User: Which surface of the target does this binder cover? The target is a 3-hydroxyacyl-CoA dehydrogenase C-terminal domain-containing protein from Rotaria, possibly one domain of it, and the binder is a 92-residue helical minibinder.

Target: MFNATENLTFISHQTTMENIQWRTGLRFLNEAARCLEEQIITSPTDGDIGAVFGLGFPPMKGGPFRFIDTYGVSNIVDLMNKHRNTYDERFAPTQLLVDMAKDNKKFYS

Starting binder: SEEEKIEKIPEKYFKKMESSEPFKKFMKALINKDEDEIKKAIKDFKPLKKDMKKELEKVLKKMDDDEAEDSLAKYQTFFIRKFRKIKKKLLS

Predicted complex (target, then binder):
């Protein structure tokens, strides 16, 4: 079974494996959301298919946007804010994710 | 610059991948929604991905921790950013 952090980590770390996976995973999810917000990609499907090809996410259930919907957009934003408070502003969630969390929106219906 | 290499290295390897028979198999399997065939086709890229990761690790090691973390995030989204090109091949 794949998860977002499992396919993202190949770099050594200074903390527990769980902490390292969440730091790199949250940065990846945030950057994927930024690509959609800035219209580098035009849909969540665009991003998830790219991740299947490049990072080996599961083809039907995988990808950063599917992961965010499954885990919960508000839960992801809360984790990003927790990491922002612990480390610094590079973990600040994109405005797209913040707005979606407020409205209880998903990328997929 | 080291930052430019983070973009150029995966671009080099993507070009090798997209012109290959495994890429054609990947696209066909994706259209057919055949998860096992998608995994098999992706596995054929393993040697190229291993070489790409080695080149990227050399660049990341020259960076301070903040630069390396930022560059890793950009690398991990490289294939997301290239999806428009992949999508055109799917639809052709």
């Amino acid at each position: 079974m794949f998860n977002a952090t499992e396919n993202l980590t190949f770099i050594s770390h200074q903390t527990t494996m769980e902490n390292i996976q969440w730091r790199t995973g949250l940065r990846f999810l945030n950057e994927a959301a930024r690509c959609l917000e800035e219209q580098i990609i035009t849909s969540p499907t665009d991003g998830d298919i790219g991740a299947v090809f490049g990072l080996g996410f599961p083809p039907m259930k995988g990808g950063p946007f599917r992961f965010i919907d499954t885990y919960g957009v508000s839960n992801i934003v809360d984790l990003m804010n927790k990491h922002r408070n612990t480390y610094d502003e590079r973990f600040a969630p994109t405005q797209l994710l913040v707005d979606m969390a407020k409205d209880n929106k998903k990328f997929y219906s | 610059s080291e930052e430019e290499k983070i973009e150029k290295i995966p671009e080099k390897y993507f070009k090798k991948m997209e012109s290959s028979e495994p890429f054609k198999k990947f696209m066909k399997a994706l259209i057919n929604k055949d998860e096992d065939e998608i995994k098999k086709a992706i596995k054929d890229f393993k040697p190229l991905k291993k070489d790409m990761k080695k080149e990227l690790e050399k660049v990341l090691k020259k960076m301070d921790d903040d630069e390396a973390e930022d560059s890793l995030a950009k690398y991990q989204t490289f294939f997301i950013r290239k999806f428009r090109k992949i999508k055109k091949k799917l639809l052709s």

Model: It covers a mostly helical surface, where target Phe28, Ile49 and Phe53 offer hydrophobic packing and target Arg23, Arg27, Glu31 and Asp46 supply charge. All structures and effects on binding described here are computed, not measured.

User: What comes of giving the binder tryptophan in place of Lys39, asparagine in place of Ala73 and arginine in place of Thr77?

Model: This candidate is predicted to boost binding greatly and becomes the baseline, the design that further substitutions build on. Lys39 has no steady partner, whereas Trp39 in helix 3 lies against target Asp48, Ile49, Val52 and Gly62. In helix 4, Asn73 meets target Glu31, and Arg77 forms salt bridges with target Glu31 and Glu38, which threonine cannot. Both burial and charge pairing plausibly help, though the pose also shifts.

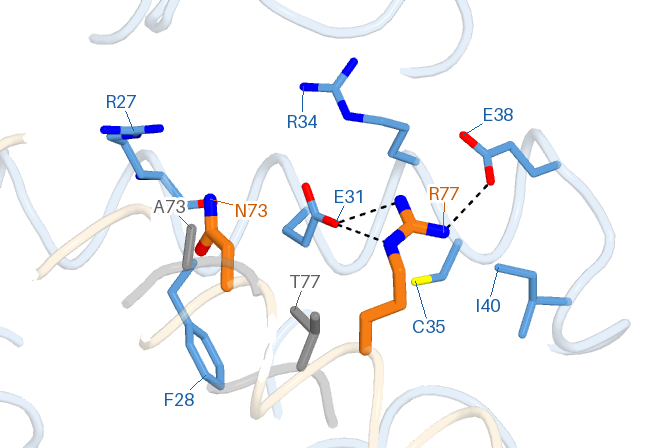
Arginine in place of Thr77 and asparagine in place of Ala73 near target Glu31 and Glu38, with old side chains gray, new ones orange and target residues blue. In every panel, a dashed line is a polar contact in that particular model; the text counts only contacts that most of the models share.

User: What about lysine in place of Met17, leucine in place of Asp65 and glutamine in place of Arg84?

Model: It is far inferior by the score, with no reliable pose. Binder Met17 in helix 1 rests on target Phe53 and Gly54, where a charge may be costly to bury.

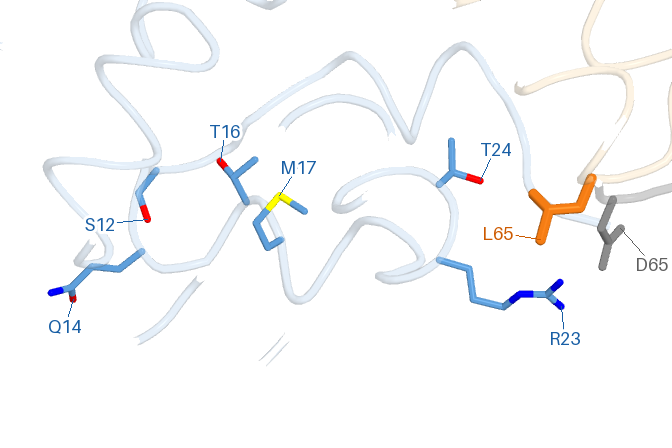
Leucine in place of Asp65, near target Arg23.

User: And lysine in place of Met17, leucine in place of Ile80 and lysine in place of Arg81?

Model: These are expected to reduce affinity sharply, and the binder's placement is uncertain. Lys17 is again a suspect, but so is reshaping Ile80, which fits against target Cys35, Ile41, Gly50 and Ala51.

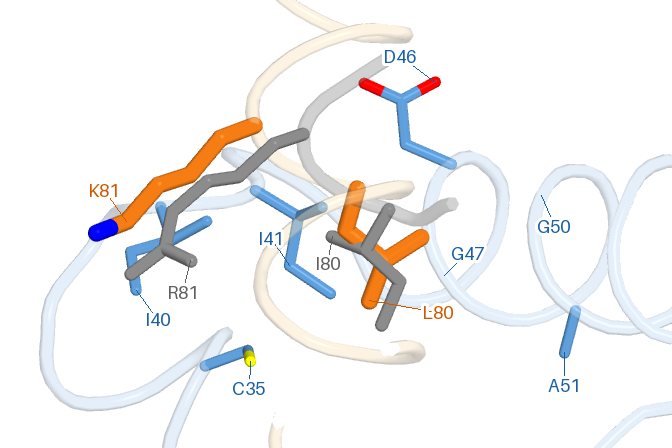
Leucine in place of Ile80 and lysine in place of Arg81, near target Cys35 and Ile40.

User: How about valine in place of Ile42, asparagine in place of Asp66 and leucine in place of Gln76?

Model: The set is predicted to diminish binding. The shorter Val42 loses target Phe53, Asn66 trades a salt bridge with target Arg23 for a hydrogen bond, and Leu76 cannot make glutamine's hydrogen bond to the backbone of target Phe28.

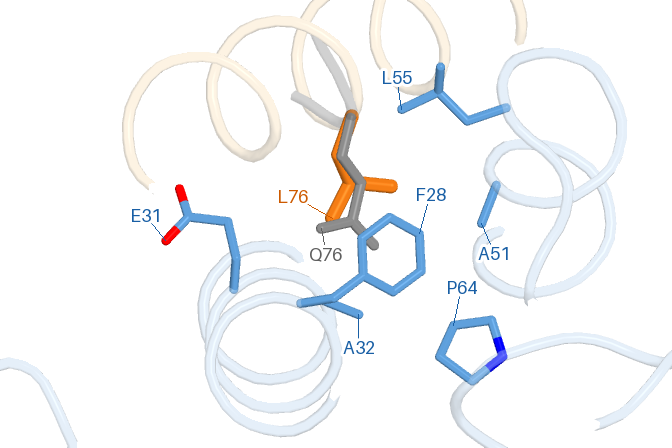
Leucine in place of Gln76, near target Phe28 and Ala32.

User: Take tryptophan in place of Lys49, serine in place of Asp65, threonine in place of Phe79 and glutamate in place of Phe83.

Model: By the score this is far inferior, and no dependable complex emerges. Both phenylalanines cover target Phe53 in the baseline. Removing them probably strips hydrophobic packing, and Glu83 may repel target Asp46.

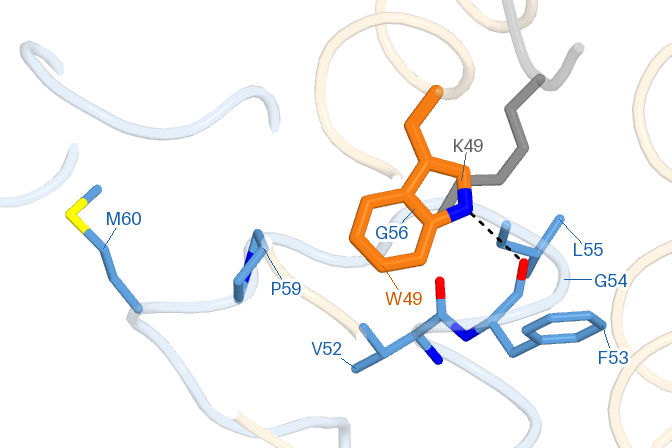
Tryptophan in place of Lys49, near target Val52 and Gly54.

User: What of leucine in place of Phe26, glutamine in place of Glu69 and threonine in place of Ile80?

Model: Binding is predicted to diminish greatly. In a shifted pose, Leu26 in helix 2 loses target Ile49, neutral Gln69 gives up salt bridges with target Arg23 and Arg27, and Thr80 retains only target Ile41.

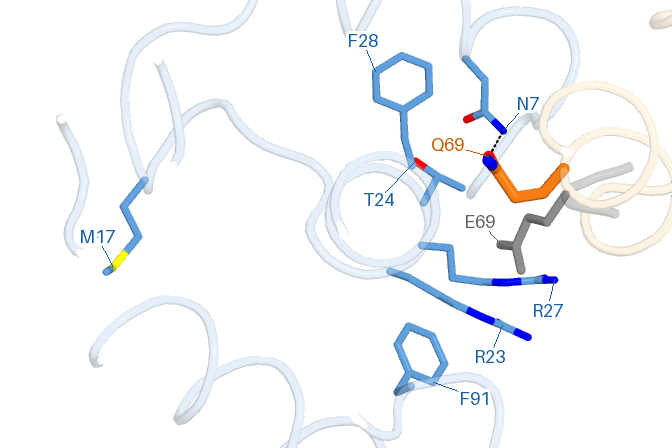
Glutamine in place of Glu69, near target Arg23 and Arg27.

User: And alanine in place of Phe26, valine in place of Ile42, leucine in place of Lys43 and methionine in place of Leu72?

Model: A large reduction in affinity is expected. The binder shifts, Ala26 falls short of target Ile49, and position 72 switches from target Ile11 to Phe10. Leu43 picks up target Pro59, apparently too little to compensate.

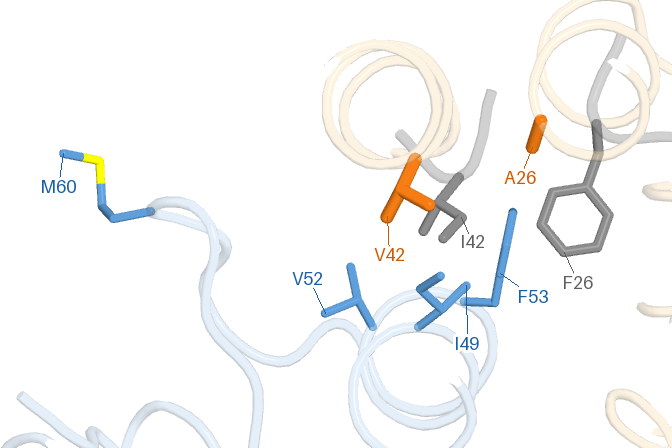
Valine in place of Ile42 and alanine in place of Phe26, near target Ile49 and Phe53.

User: Consider asparagine in place of Met63, valine in place of Gln76 and lysine in place of Ile80.

Model: This candidate is far inferior by the score and lacks a trustworthy pose. Valine cannot keep the hydrogen bond of Gln76, and Lys80 would bring charge to a nonpolar patch. Met63, in a loop, has no lasting target contact to lose.

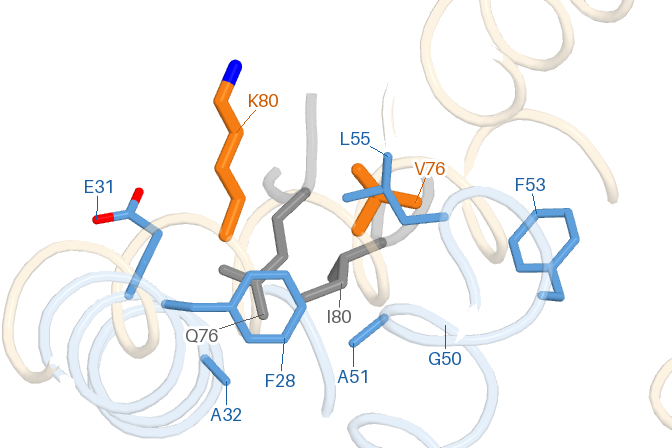
Lysine in place of Ile80 and valine in place of Gln76, laid onto the baseline pose near target Phe28 and Ala51.

User: What about tryptophan in place of Ile42, tyrosine in place of Lys43, leucine in place of Lys62 and serine in place of Met63?

Model: They are predicted to diminish binding steeply, leaving the pose unresolved. Of the four original residues, only Ile42 sits firmly on the target, at its Val52 and Phe53, and tryptophan may be too bulky there.

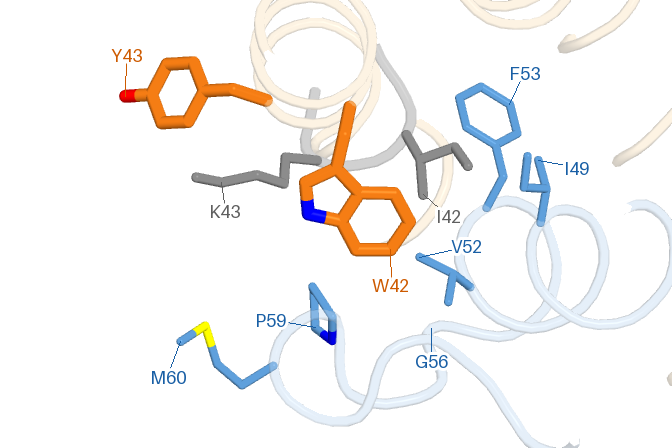
Tryptophan in place of Ile42 and tyrosine in place of Lys43, near target Val52 and Met60.

User: And tyrosine in place of Lys53, asparagine in place of Gln76, tyrosine in place of Ile80 and serine in place of Lys87?

Model: Together they are expected to reduce affinity greatly. Both tyrosines add contacts, but the pose moves, Asn76 loses the hydrogen bond to target Phe28, and Ser87 loses the salt bridge with target Asp46.

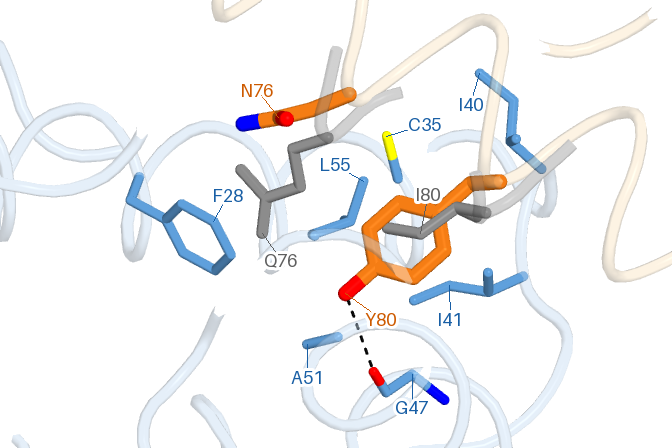
Tyrosine in place of Ile80 and asparagine in place of Gln76, near target Phe28 and Gly47.

User: How about leucine in place of Asp65, asparagine in place of Asp66, tyrosine in place of Phe83 and glutamine in place of Arg84?

Model: This is expected to enhance affinity, and all four helix 4 substitutions join the baseline. Leu65 leans on target Arg23, which aspartate only grazes. Gln84 hydrogen-bonds to the backbone of target Ile40 and meets target Ile41, where arginine makes little contact. Tyr83 keeps phenylalanine's partners, and Asn66 hydrogen-bonds to target Arg23 instead of forming a salt bridge. None can be credited alone, and three also occur in candidates inferior by the score, so context matters.

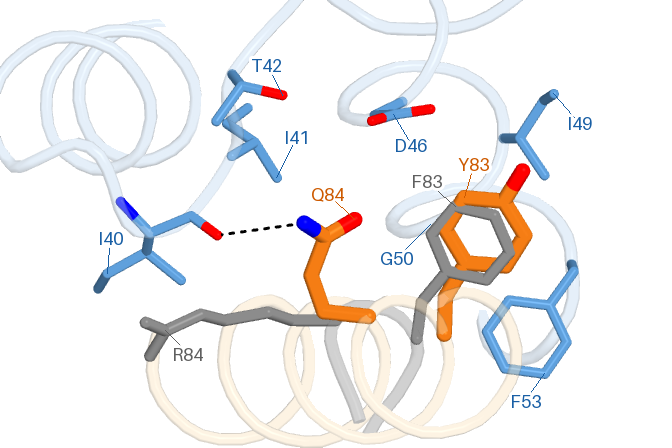
Tyrosine in place of Phe83 and glutamine in place of Arg84, near target Ile40 and Asp46.

User: Take valine in place of Trp39, tryptophan in place of Asn66 and arginine in place of Asn73.

Model: The score rates this far inferior to the new baseline. Val39 touches target Pro59 but abandons the patch that tryptophan covers. Arg73 pairs with target Glu31 yet sits close to the like charge of target Arg27. These costs may outweigh the broader packing of Trp66.

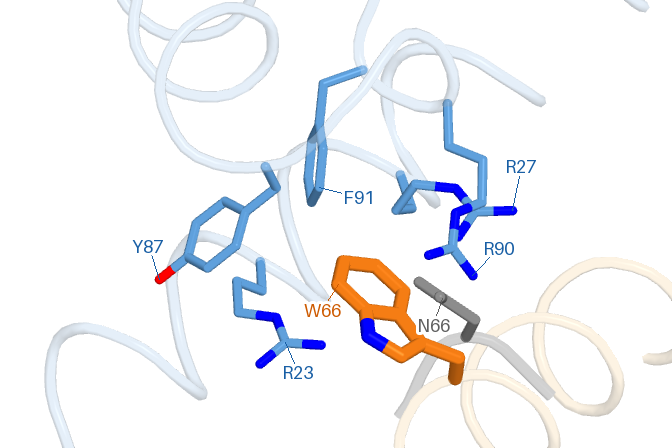
Tryptophan in place of Asn66, near target Arg23 and Arg90.

User: What of isoleucine in place of Lys49, glutamine in place of Asn66 and tryptophan in place of Ile80?

Model: Predicted binding diminishes sharply. Ile49 of the binder loses lysine's hydrogen bond to the backbone of target Val52. Trp80 reaches more of the target, but binder Lys53 and Leu56 leave target Phe10, suggesting a poorer fit elsewhere.

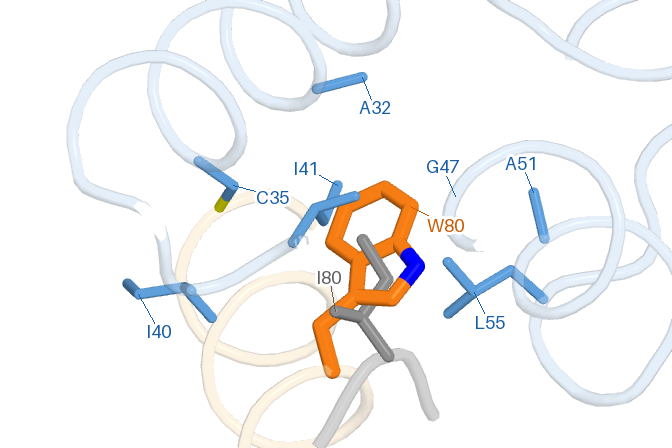
Tryptophan in place of Ile80, near target Cys35 and Leu55.

User: And tryptophan in place of Phe45, tyrosine in place of Leu65, alanine in place of Arg81 and aspartate in place of Tyr83?

Model: This is far inferior by the score, with no convincing placement. Asp83 would replace a well-packed ring with a negative charge near target Asp46, and Trp45 might crowd target Phe53.

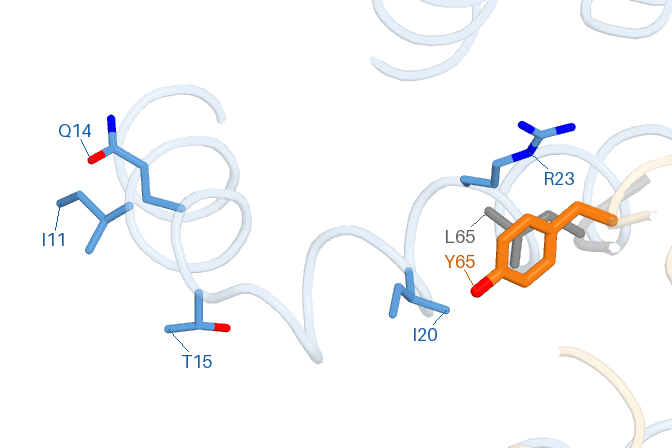
Tyrosine in place of Leu65, near target Ile20 and Arg23.

User: Consider tryptophan in place of Lys53, threonine in place of Asn73 and leucine in place of Phe79.

Model: These are expected to reduce affinity. Trp53 exchanges target Phe10 for Phe57, and Thr73 adds target Arg27. Leu79 keeps target Gly54 but loses target Phe53 and Leu55, so the broader ring may suit that spot better.

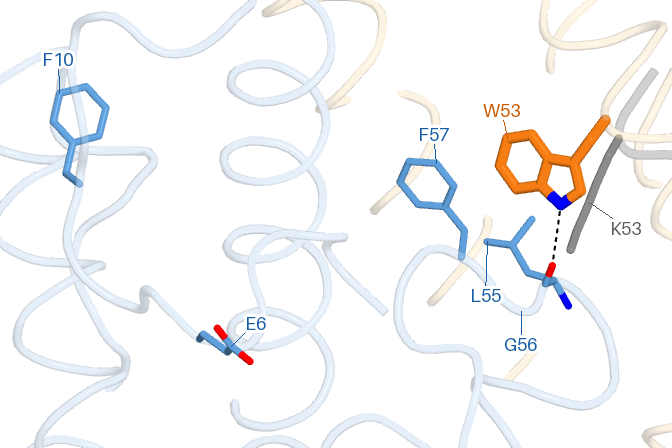
Tryptophan in place of Lys53, near target Phe10 and Phe57.

User: What about tryptophan in place of Ile38, tyrosine in place of Trp39 and arginine in place of Lys46?

Model: The combination is predicted to diminish binding greatly. Trp38 still meets target Ile49, and position 46 remains unengaged. Tyr39 hydrogen-bonds to the backbone of target Gly62 but loses the packing on target Asp48, Ile49 and Val52, the likeliest cost.

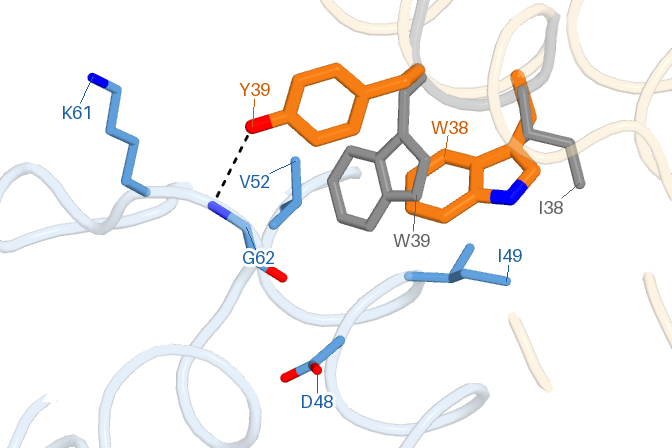
Tyrosine in place of Trp39 and tryptophan in place of Ile38, near target Ile49 and Gly62.

User: And tyrosine in place of Phe45, tyrosine in place of Lys46 and lysine in place of Arg77?

Model: By the score it is far inferior, and the pose is undetermined. Lysine may not span target Glu31 and Glu38 as arginine does, and Tyr45 adds a hydroxyl near target Phe53, but the contacts do not clearly explain so large a drop.

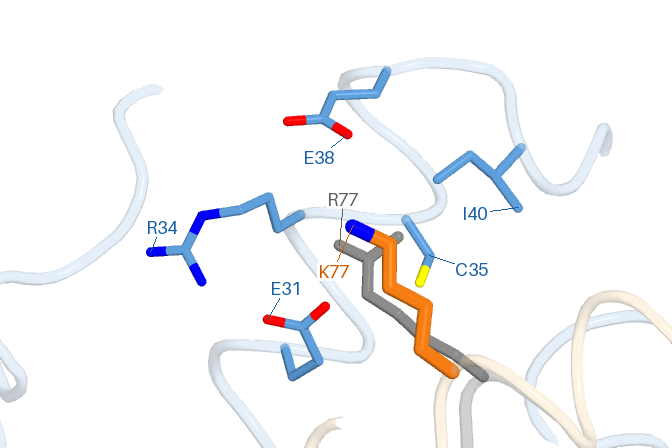
Lysine in place of Arg77, near target Glu31 and Glu38.

User: How about tryptophan in place of Met17, tryptophan in place of Asn66, valine in place of Leu72 and arginine in place of Tyr83?

Model: Greatly reduced affinity is expected, with no reliable complex to inspect. Binder Met17 and Tyr83 both lie against target Phe53, so bulk at one and charge at the other could disrupt that cluster.

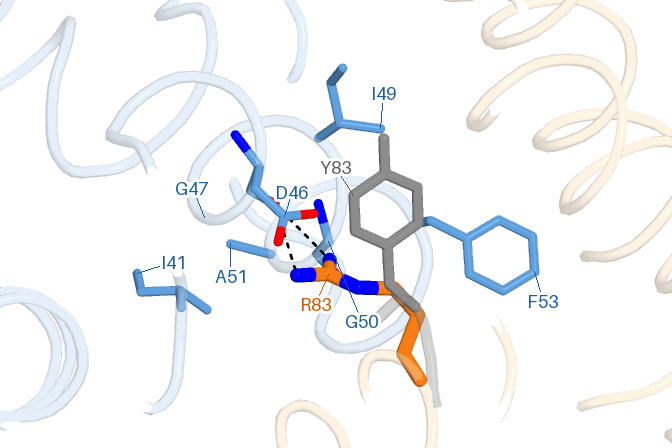
Arginine in place of Tyr83, near target Asp46 and Phe53.

User: What of asparagine in place of Leu60, glycine in place of Asn66 and aspartate in place of Glu69?

Model: This candidate is predicted to diminish binding steeply. Asn60 loses target Phe10, and Gly66 loses the hydrogen bond to target Arg23 and may loosen the helix. Asp69 keeps its charge but seems too short to pair with target Arg23 and Arg27.

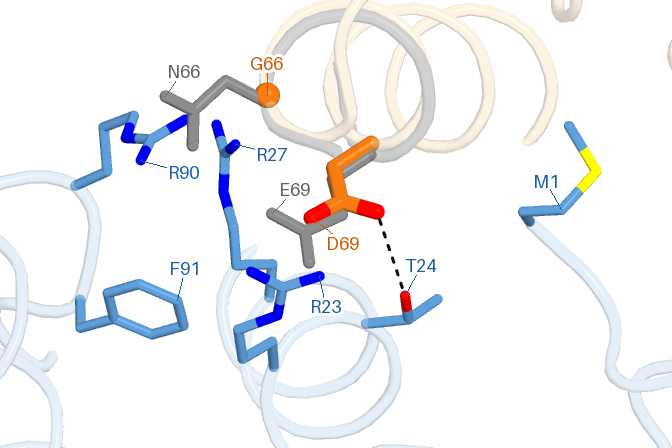
Aspartate in place of Glu69 and glycine in place of Asn66, near target Arg23, Arg27 and Arg90.

User: Which design is best overall, and what does this target want?

Model: The best, far superior to the start by the score, carries Trp39, Leu65, Asn66, Asn73, Arg77, Tyr83 and Gln84: SEEEKIEKIPEKYFKKMESSEPFKKFMKALINKDEDEIWKAIKDFKPLKKDMKKELEKVLKKMDLNEAEDSLNKYQRFFIRKYQKIKKKLLS

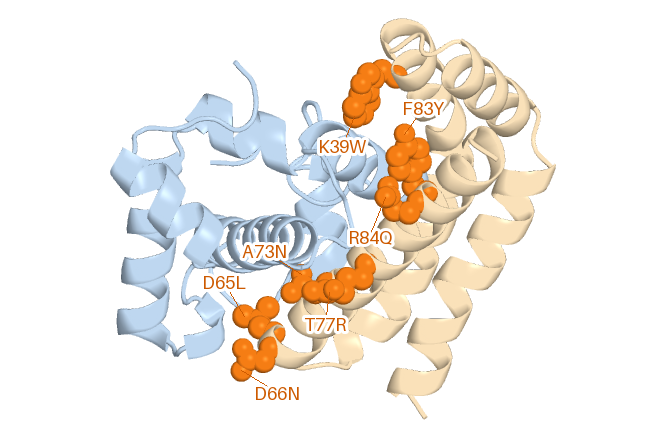
The final complex, with the target pale blue, the binder pale orange and side chains that differ from the start as orange spheres.

The predictions favor a hydrophobic cradle for target Phe53, including binder Met17, Phe26, Ile42, Phe45, Phe79 and an aromatic ring at 83, with Trp39 covering target Ile49 and Val52. They favor long charged side chains along helix 4: Glu69 for target Arg23 and Arg27, Arg77 for target Glu31 and Glu38, and Lys87 for target Asp46. Binder Lys49, Gln76 and Gln84 supply hydrogen bonds to the target's backbone, and every candidate replacing Ile80 scores far lower.

Because the substitutions come in groups, these preferences are inferences. They argue against putting charge in the cradle, shrinking or enlarging its side chains, shortening the salt-bridging residues, or trading backbone hydrogen bonds for extra packing.